# Editing a minibinder against an HTH hxlR-type protein

The target is an HTH hxlR-type domain-containing protein from Alphaproteobacteria.

Target sequence: MSQIPLARRSPIPPENCNLARAIELIGDRWTLLILRAALYGVRRFDDFQSELKCPRTVLSGRLKILVDAGLLTKRTYKVPGKRARPEYVLSAMGISLRPILIGLTQWGDVWLGQGEPAPISFTKAGSKGAIRAAFVDADGREVRPDQIRAVLRG

Starting binder sequence: PTLREILEEIVEEFKEELEEIVDAPDYHQRAEEAWDEHYDRLLEAFLESPDPSRAEYKAFDEALQEIIDFFYEMDEEADRRERERRRR

A model of the two together, with the target as the first chain:
Amino acid sequence: MSQIPLARRSPIPPENCNLARAIELIGDRWTLLILRAALYGVRRFDDFQSELKCPRTVLSGRLKILVDAGLLTKRTYKVPGKRARPEYVLSAMGISLRPILIGLTQWGDVWLGQGEPAPISFTKAGSKGAIRAAFVDADGREVRPDQIRAVLRG
Amino acid sequence: PTLREILEEIVEEFKEELEEIVDAPDYHQRAEEAWDEHYDRLLEAFLESPDPSRAEYKAFDEALQEIIDFFYEMDEEADRRERERRRR
Repeated sequence: MSQIPLARRSPIPPENCNLARAIELIGDRWTLLILRAALYGVRRFDDFQSELKCPRTVLSGRLKILVDAGLLTKRTYKVPGKRARPEYVLSAMGISLRPILIGLTQWGDVWLGQGEPAPISFTKAGSKGAIRAAFVDADGREVRPDQIRAVLRG
Repeated sequence: PTLREILEEIVEEFKEELEEIVDAPDYHQRAEEAWDEHYDRLLEAFLESPDPSRAEYKAFDEALQEIIDFFYEMDEEADRRERERRRR
């Protein structure tokens, strides 16, 4: 079966696209940076604010959205003699974004790094070898980008 | 052992640790340290699982919620015991 030459347009409209739905949830600068910080173990409001330099009201609103969506889970953190403060930890849904954010980081290393070595290297646990984002088929074989095909399911 | 079994063991160890220290005068500090340690262990165990299944994702969230809920329960229990000691 040969593919008809494309009409040079998207195969489905944005309202039927799960990438568009993901963008509605995480396609914001602060949201992506919060998720990045959380994947590095940042959990406390003040640590997010210090790292991101995000205005407190914006940070609070974004964290609420992420908790409501199930990407983060909120708990109360206490220090003796101080007010209880929120702590935000990754859910499984939030952790599942890790390969995507690493892939985006490595794309940035190649195209946006200004000729400098990548500041972070990602390795497999127990190994010193660098890893990269890739797709594998059902047999575990890597699929090169030129081999990837989108098929409309109906 | 399966990932679910590993996560369940970490949860039980967390619960046992909090129960052991519930009457300590520095309970809240030690409970926070136990939380940090056991959450990190849950996360490390999960991240070492190659290509987690939907059931494994669910197991992580169940374990996470269970230690969150238990922490709150023990936080209130420790405060209740402190109030009772002050009355006597």

Every structure and effect reported here rests on computational prediction rather than measurement.

## Helices 2 and 3 at the interface

What does E32Y, in the binder's helix 2, do to the starting design?

The mutant is predicted to bind worse, so the start remains the running best. Glu32 forms a salt bridge with the target's Arg75, rests against its Tyr77 and hydrogen-bonds to its Lys78 backbone. The mutant cannot be placed reliably, but losing a negative charge beside an arginine is a plausible cost.

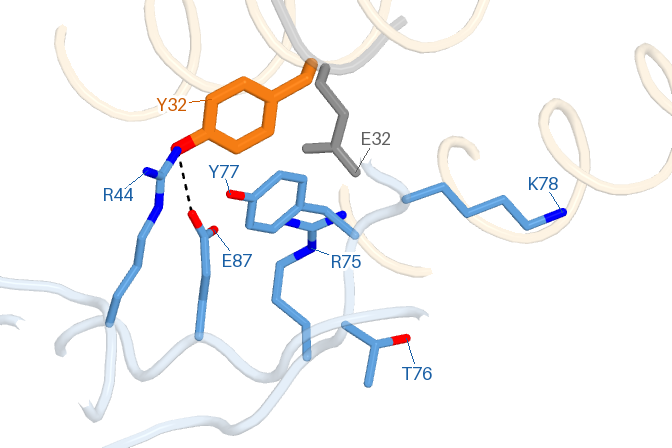
E32Y is shown with the old side chain gray, the new one orange, and target residues, including Arg75, Tyr77 and Lys78, blue. The close-ups each come from a single predicted structure, whose polar contacts are dashed; some don't hold up in repeat predictions, and the text doesn't count them.

How does D40V/L64F, with edits in helices 2 and 3, fare?

The calculation strongly disfavors it. Binder Asp40 pairs with target Arg43, and binder Leu64 sits against target Val89. Valine cannot form that salt bridge and phenylalanine may be too bulky, but the mutant's modelled complex is uncertain and neither edit can be blamed alone.

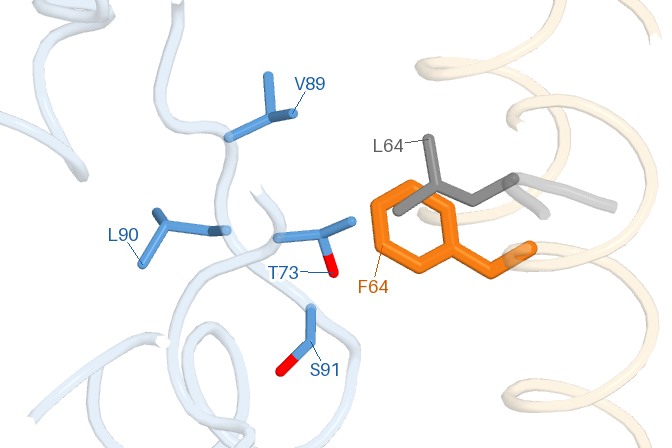
L64F is shown with target Thr73, Val89, Leu90 and Ser91.

What follows from shrinking two side chains with E32D/F60L?

This mutant is far less likely to bind, by the model, and has no dependable placement. Aspartate keeps the charge of Glu32 but may fall short of target Arg75. Leucine may cover less of the target patch that Phe60 occupies, formed by Ser91, Ala92 and Ile95.

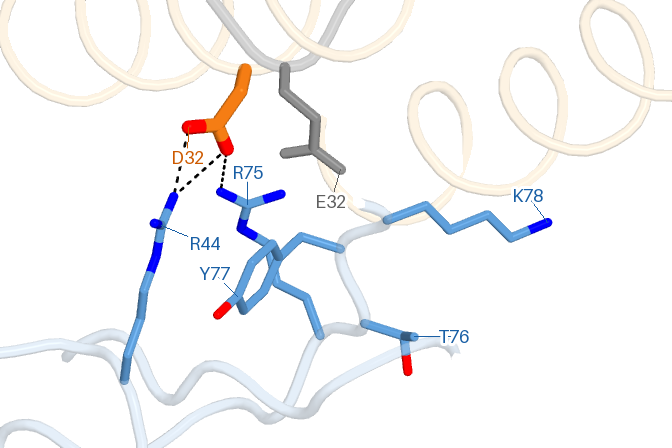
E32D is shown near target Arg75, Tyr77 and Lys78.

Does D79L, in helix 3, make a difference?

Predicted binding is about the same, and the edit is not kept. Asp79 only grazes target Lys78 in this design, and leucine makes no lasting contact, so there seems little to lose or gain.

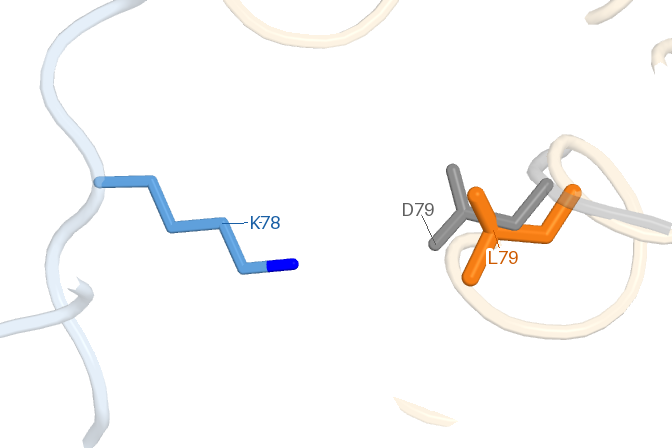
D79L is shown beside target Lys78.

What happens when W35F puts a smaller ring in helix 2?

It is predicted to be tolerated, with no clear gain, so Trp35 stays. Phenylalanine still lies against target Arg75 but lacks tryptophan's hydrogen bond to target Glu87. New contacts, from binder His28 to target Pro80 and from binder Ile68 to Arg75, may compensate.

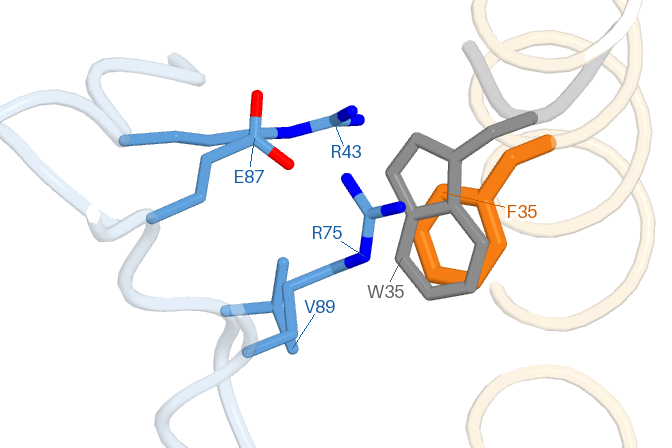
W35F is shown with target Arg75, Glu87 and Val89.

How does helix 3 take D61T/F71Y?

The pair is expected to reduce affinity sharply. Asp61 touches target Ala92 and hydrogen-bonds to its backbone, while Phe71 only brushes target Arg75 and Thr76. Threonine may fail to keep that hydrogen bond, though without a trustworthy complex or separate edits this is conjecture.

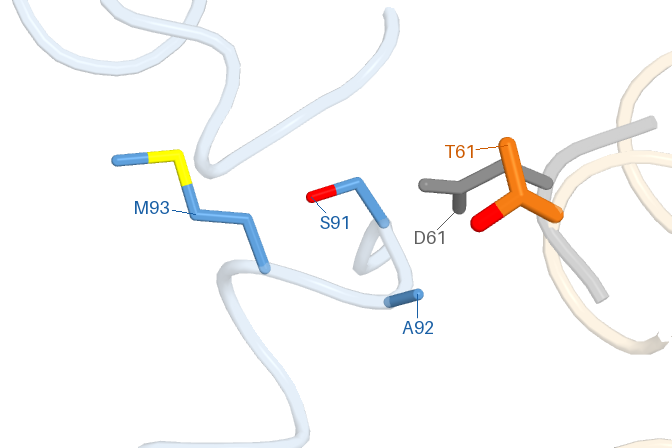
D61T is shown with target Ser91, Ala92 and Met93.

What if W35G removes the side chain at position 35?

Predicted binding is much worse, and the binder's placement becomes uncertain. Glycine can neither cover target Arg75 nor reach target Glu87, and it tends to destabilize helices. Since phenylalanine is tolerated here, the ring's bulk or the helix's stability probably matters more than the hydrogen bond.

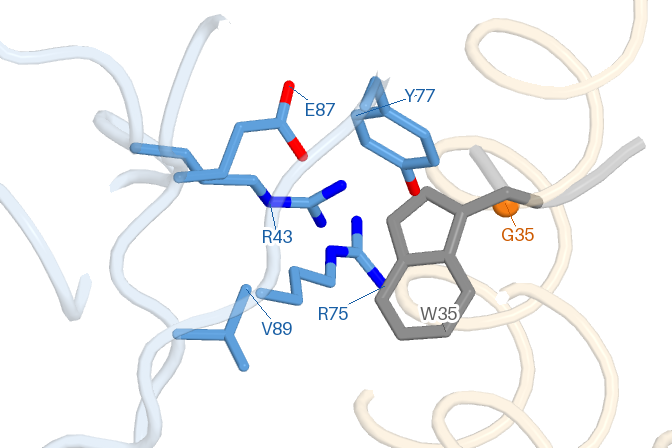
W35G is shown among target Arg43, Arg75, Glu87 and Val89.

What is the effect of Y72D, in helix 3?

It is expected to enhance affinity, and this mutant becomes the running best. Tyr72 leans on target Arg75 and Thr76 and hydrogen-bonds to the latter's backbone, whereas aspartate makes no persistent contact. Binder Ile68 and Phe71 now settle against Arg75, suggesting that removing the ring lets its neighbors fit better.

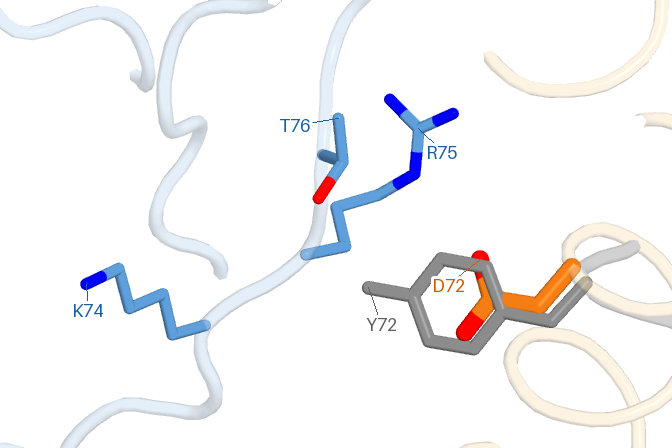
Y72D is shown with target Lys74, Arg75 and Thr76.

## Around the target's Ala92, Ile95 and Arg43

With Y72D carried forward, how does F60D fare?

It is predicted to be severely damaging. Phe60 covers target Ser91, Ala92 and Ile95, while aspartate scarcely reaches Ala92, and binder Leu64 also loses target Val89. A short, charged side chain appears poorly suited to this largely nonpolar patch.

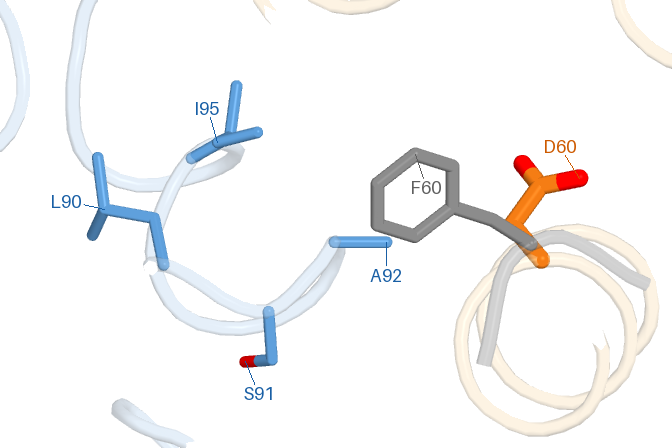
F60D is shown facing target Ser91, Ala92 and Ile95.

What comes of enlarging two side chains with D36W/F60Y?

The calculation disfavors the pair. Trp36 lies along target Arg43 and Arg44 but gives up Asp36's salt bridge to Arg43. Tyr60 keeps phenylalanine's contacts and adds a hydrogen bond to the target's Leu90 backbone. Binder Glu32 gains a salt bridge to Arg44 but loses its bond to the target's Lys78 backbone. The additions apparently do not repay the losses.

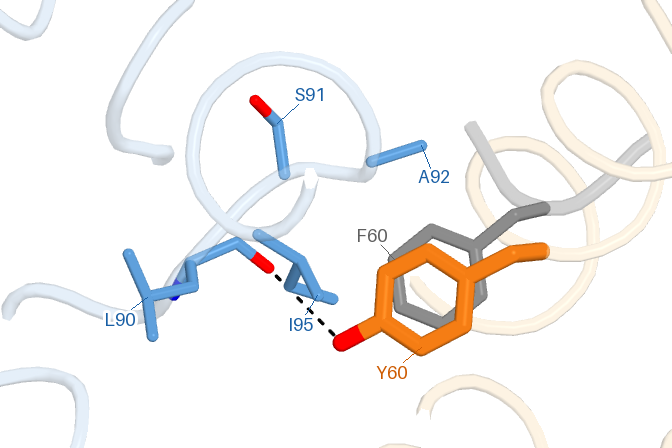
F60Y is shown with target Leu90, Ser91, Ala92 and Ile95.

Does trimming a helix 2 side chain with L43V matter?

By the model, this mutant is more likely to bind, and it becomes the running best. Leucine and valine both touch target Ile95, so the contacts do not explain the gain.

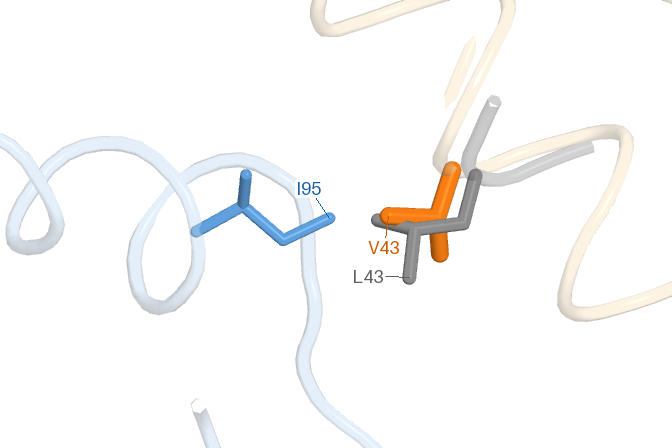
L43V is shown beside target Ile95.

How does D36H/F60I compare with a running best carrying L43V/Y72D?

It is predicted to bind far worse. His36 hydrogen-bonds to target Arg43 and Glu87, removing a like-charge pairing with Glu87 but also the salt bridge to Arg43. Ile60 keeps only Ala92 of the target patch, and binder Glu32 loses target Tyr77. Poorer coverage at position 60 would agree with F60D, though either edit could be responsible.

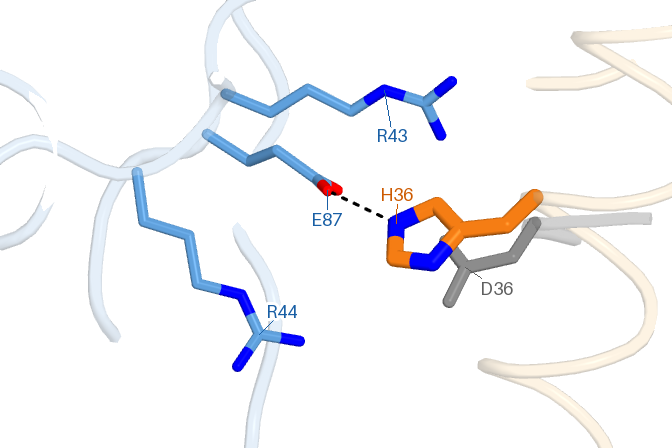
D36H is shown with target Arg43, Arg44 and Glu87.

What results when F46L/F71K replaces a ring in each of helices 2 and 3?

The calculation favors this mutant, and both edits join the running best. Leu46 keeps phenylalanine's contacts with target Ala92 and Ile95. Lys71 trades packing against target Arg75 for a nearby like charge, normally a penalty. Binder His28 gains contact with target Lys78, while binder Trp35 loses its hydrogen bond to target Glu87. These mixed changes give no clear reason for the gain, and neither edit can claim it alone.

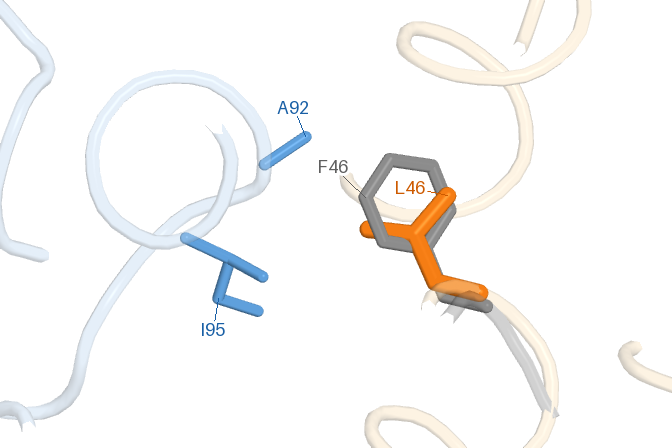
F46L is shown with target Ala92 and Ile95.

What does Y39L/L46W do in helix 2?

A large drop in affinity is expected. Leu39 still touches target Arg43 and Val89 but lacks the hydroxyl with which tyrosine bonds to the target's Leu90 backbone. Trp46 meets the same residues as leucine, with much more bulk. Binder Trp35 and Leu64 lose target Val89 and Thr73, respectively, hinting that the helices sit differently.

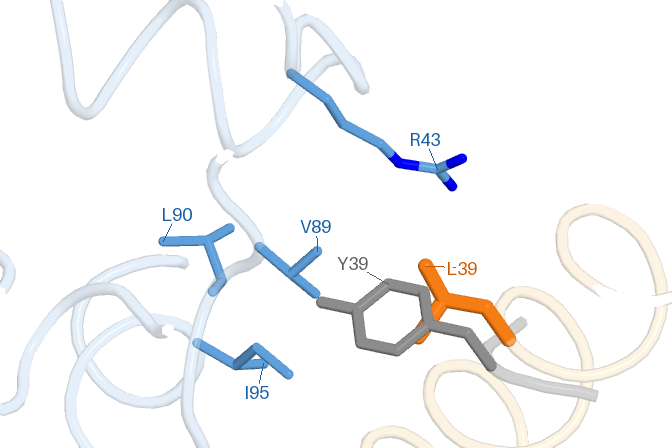
Y39L is shown with target Arg43, Val89 and Leu90.

## The target's Lys78 loop, Arg75 strand and Ile95 helix

What happens when D75Q removes a charge from helix 3?

Expected affinity hardly changes, and Asp75 stays. Glutamine rests against target Lys78, which aspartate only skims, but binder Asp79 loses the salt bridge it makes to that lysine in the running best. The effects may cancel.

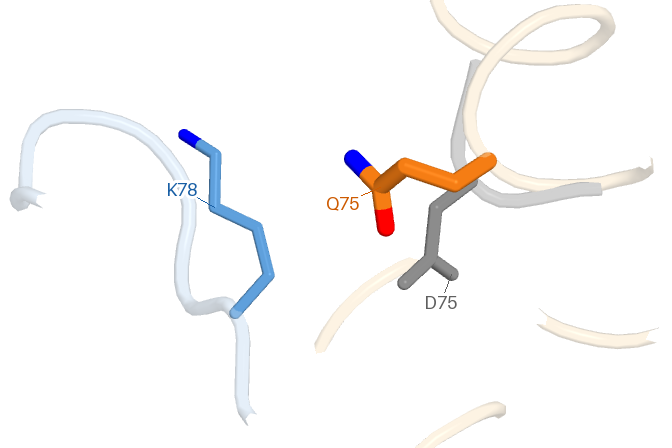
D75Q is shown beside target Lys78.

How does L46W/K71Q compare with the running best?

The calculation strongly disfavors it. Gln71 replaces the like charge near target Arg75 with a hydrogen bond, and Trp46 still touches target Ala92 and Ile95, but binder Glu32 loses its bond to the target's Lys78 backbone. Both mutants containing Trp46 fare far worse, which suggests crowding, although that edit is never tested alone.

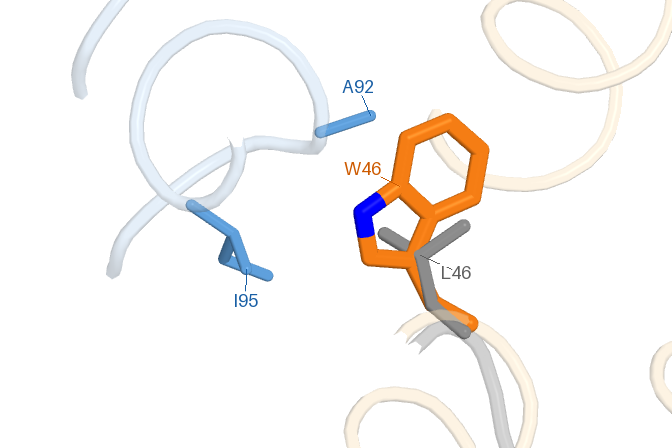
L46W is shown with target Ala92 and Ile95.

## The whole interface

The best design of the series carries L43V/F46L/F71K/Y72D. It is predicted to bind far better than the start, with a confidently modelled interface.

Final binder sequence: PTLREILEEIVEEFKEELEEIVDAPDYHQRAEEAWDEHYDRLVEALLESPDPSRAEYKAFDEALQEIIDFKDEMDEEADRRERERRRR

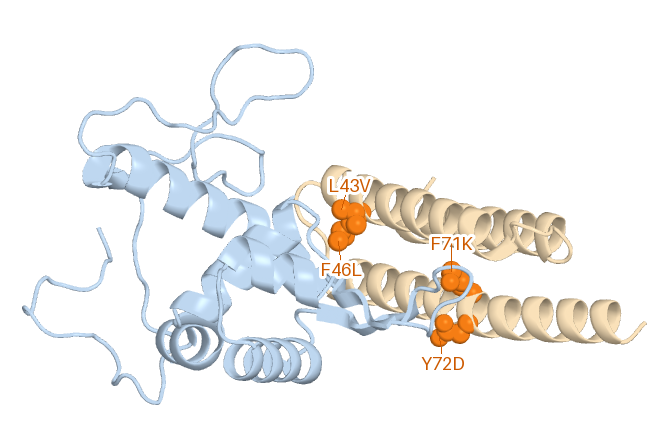
The final complex shows the target in pale blue, the binder in pale orange, and side chains that differ from the start as orange spheres.

The predictions favor a binder that covers the target's Ala92 and Ile95 with well-sized nonpolar side chains: phenylalanine at binder position 60, valine over leucine at 43, and leucine at 46, whose benefit is seen only together with Lys71. Binder Leu47 and Tyr57 complete this patch, though neither is varied.

Toward the target's Arg43 and Arg75, they favor keeping the binder's acidic Glu32, Asp36 and Asp40, with an aromatic ring at 35. Binder Tyr39 and Asp61 bond to the target's backbone, and binder Leu64 meets its strands. Of these positions, only 32 and 35 are tested singly. At binder position 72, aspartate is preferred to tyrosine despite making less contact, while 75 and 79 tolerate the edits tried.

The calculations argue against aspartate at 60, glycine at 35 and tyrosine at 32. Less directly, they also disfavor tryptophan at 46 and the other replacements tried for Phe60.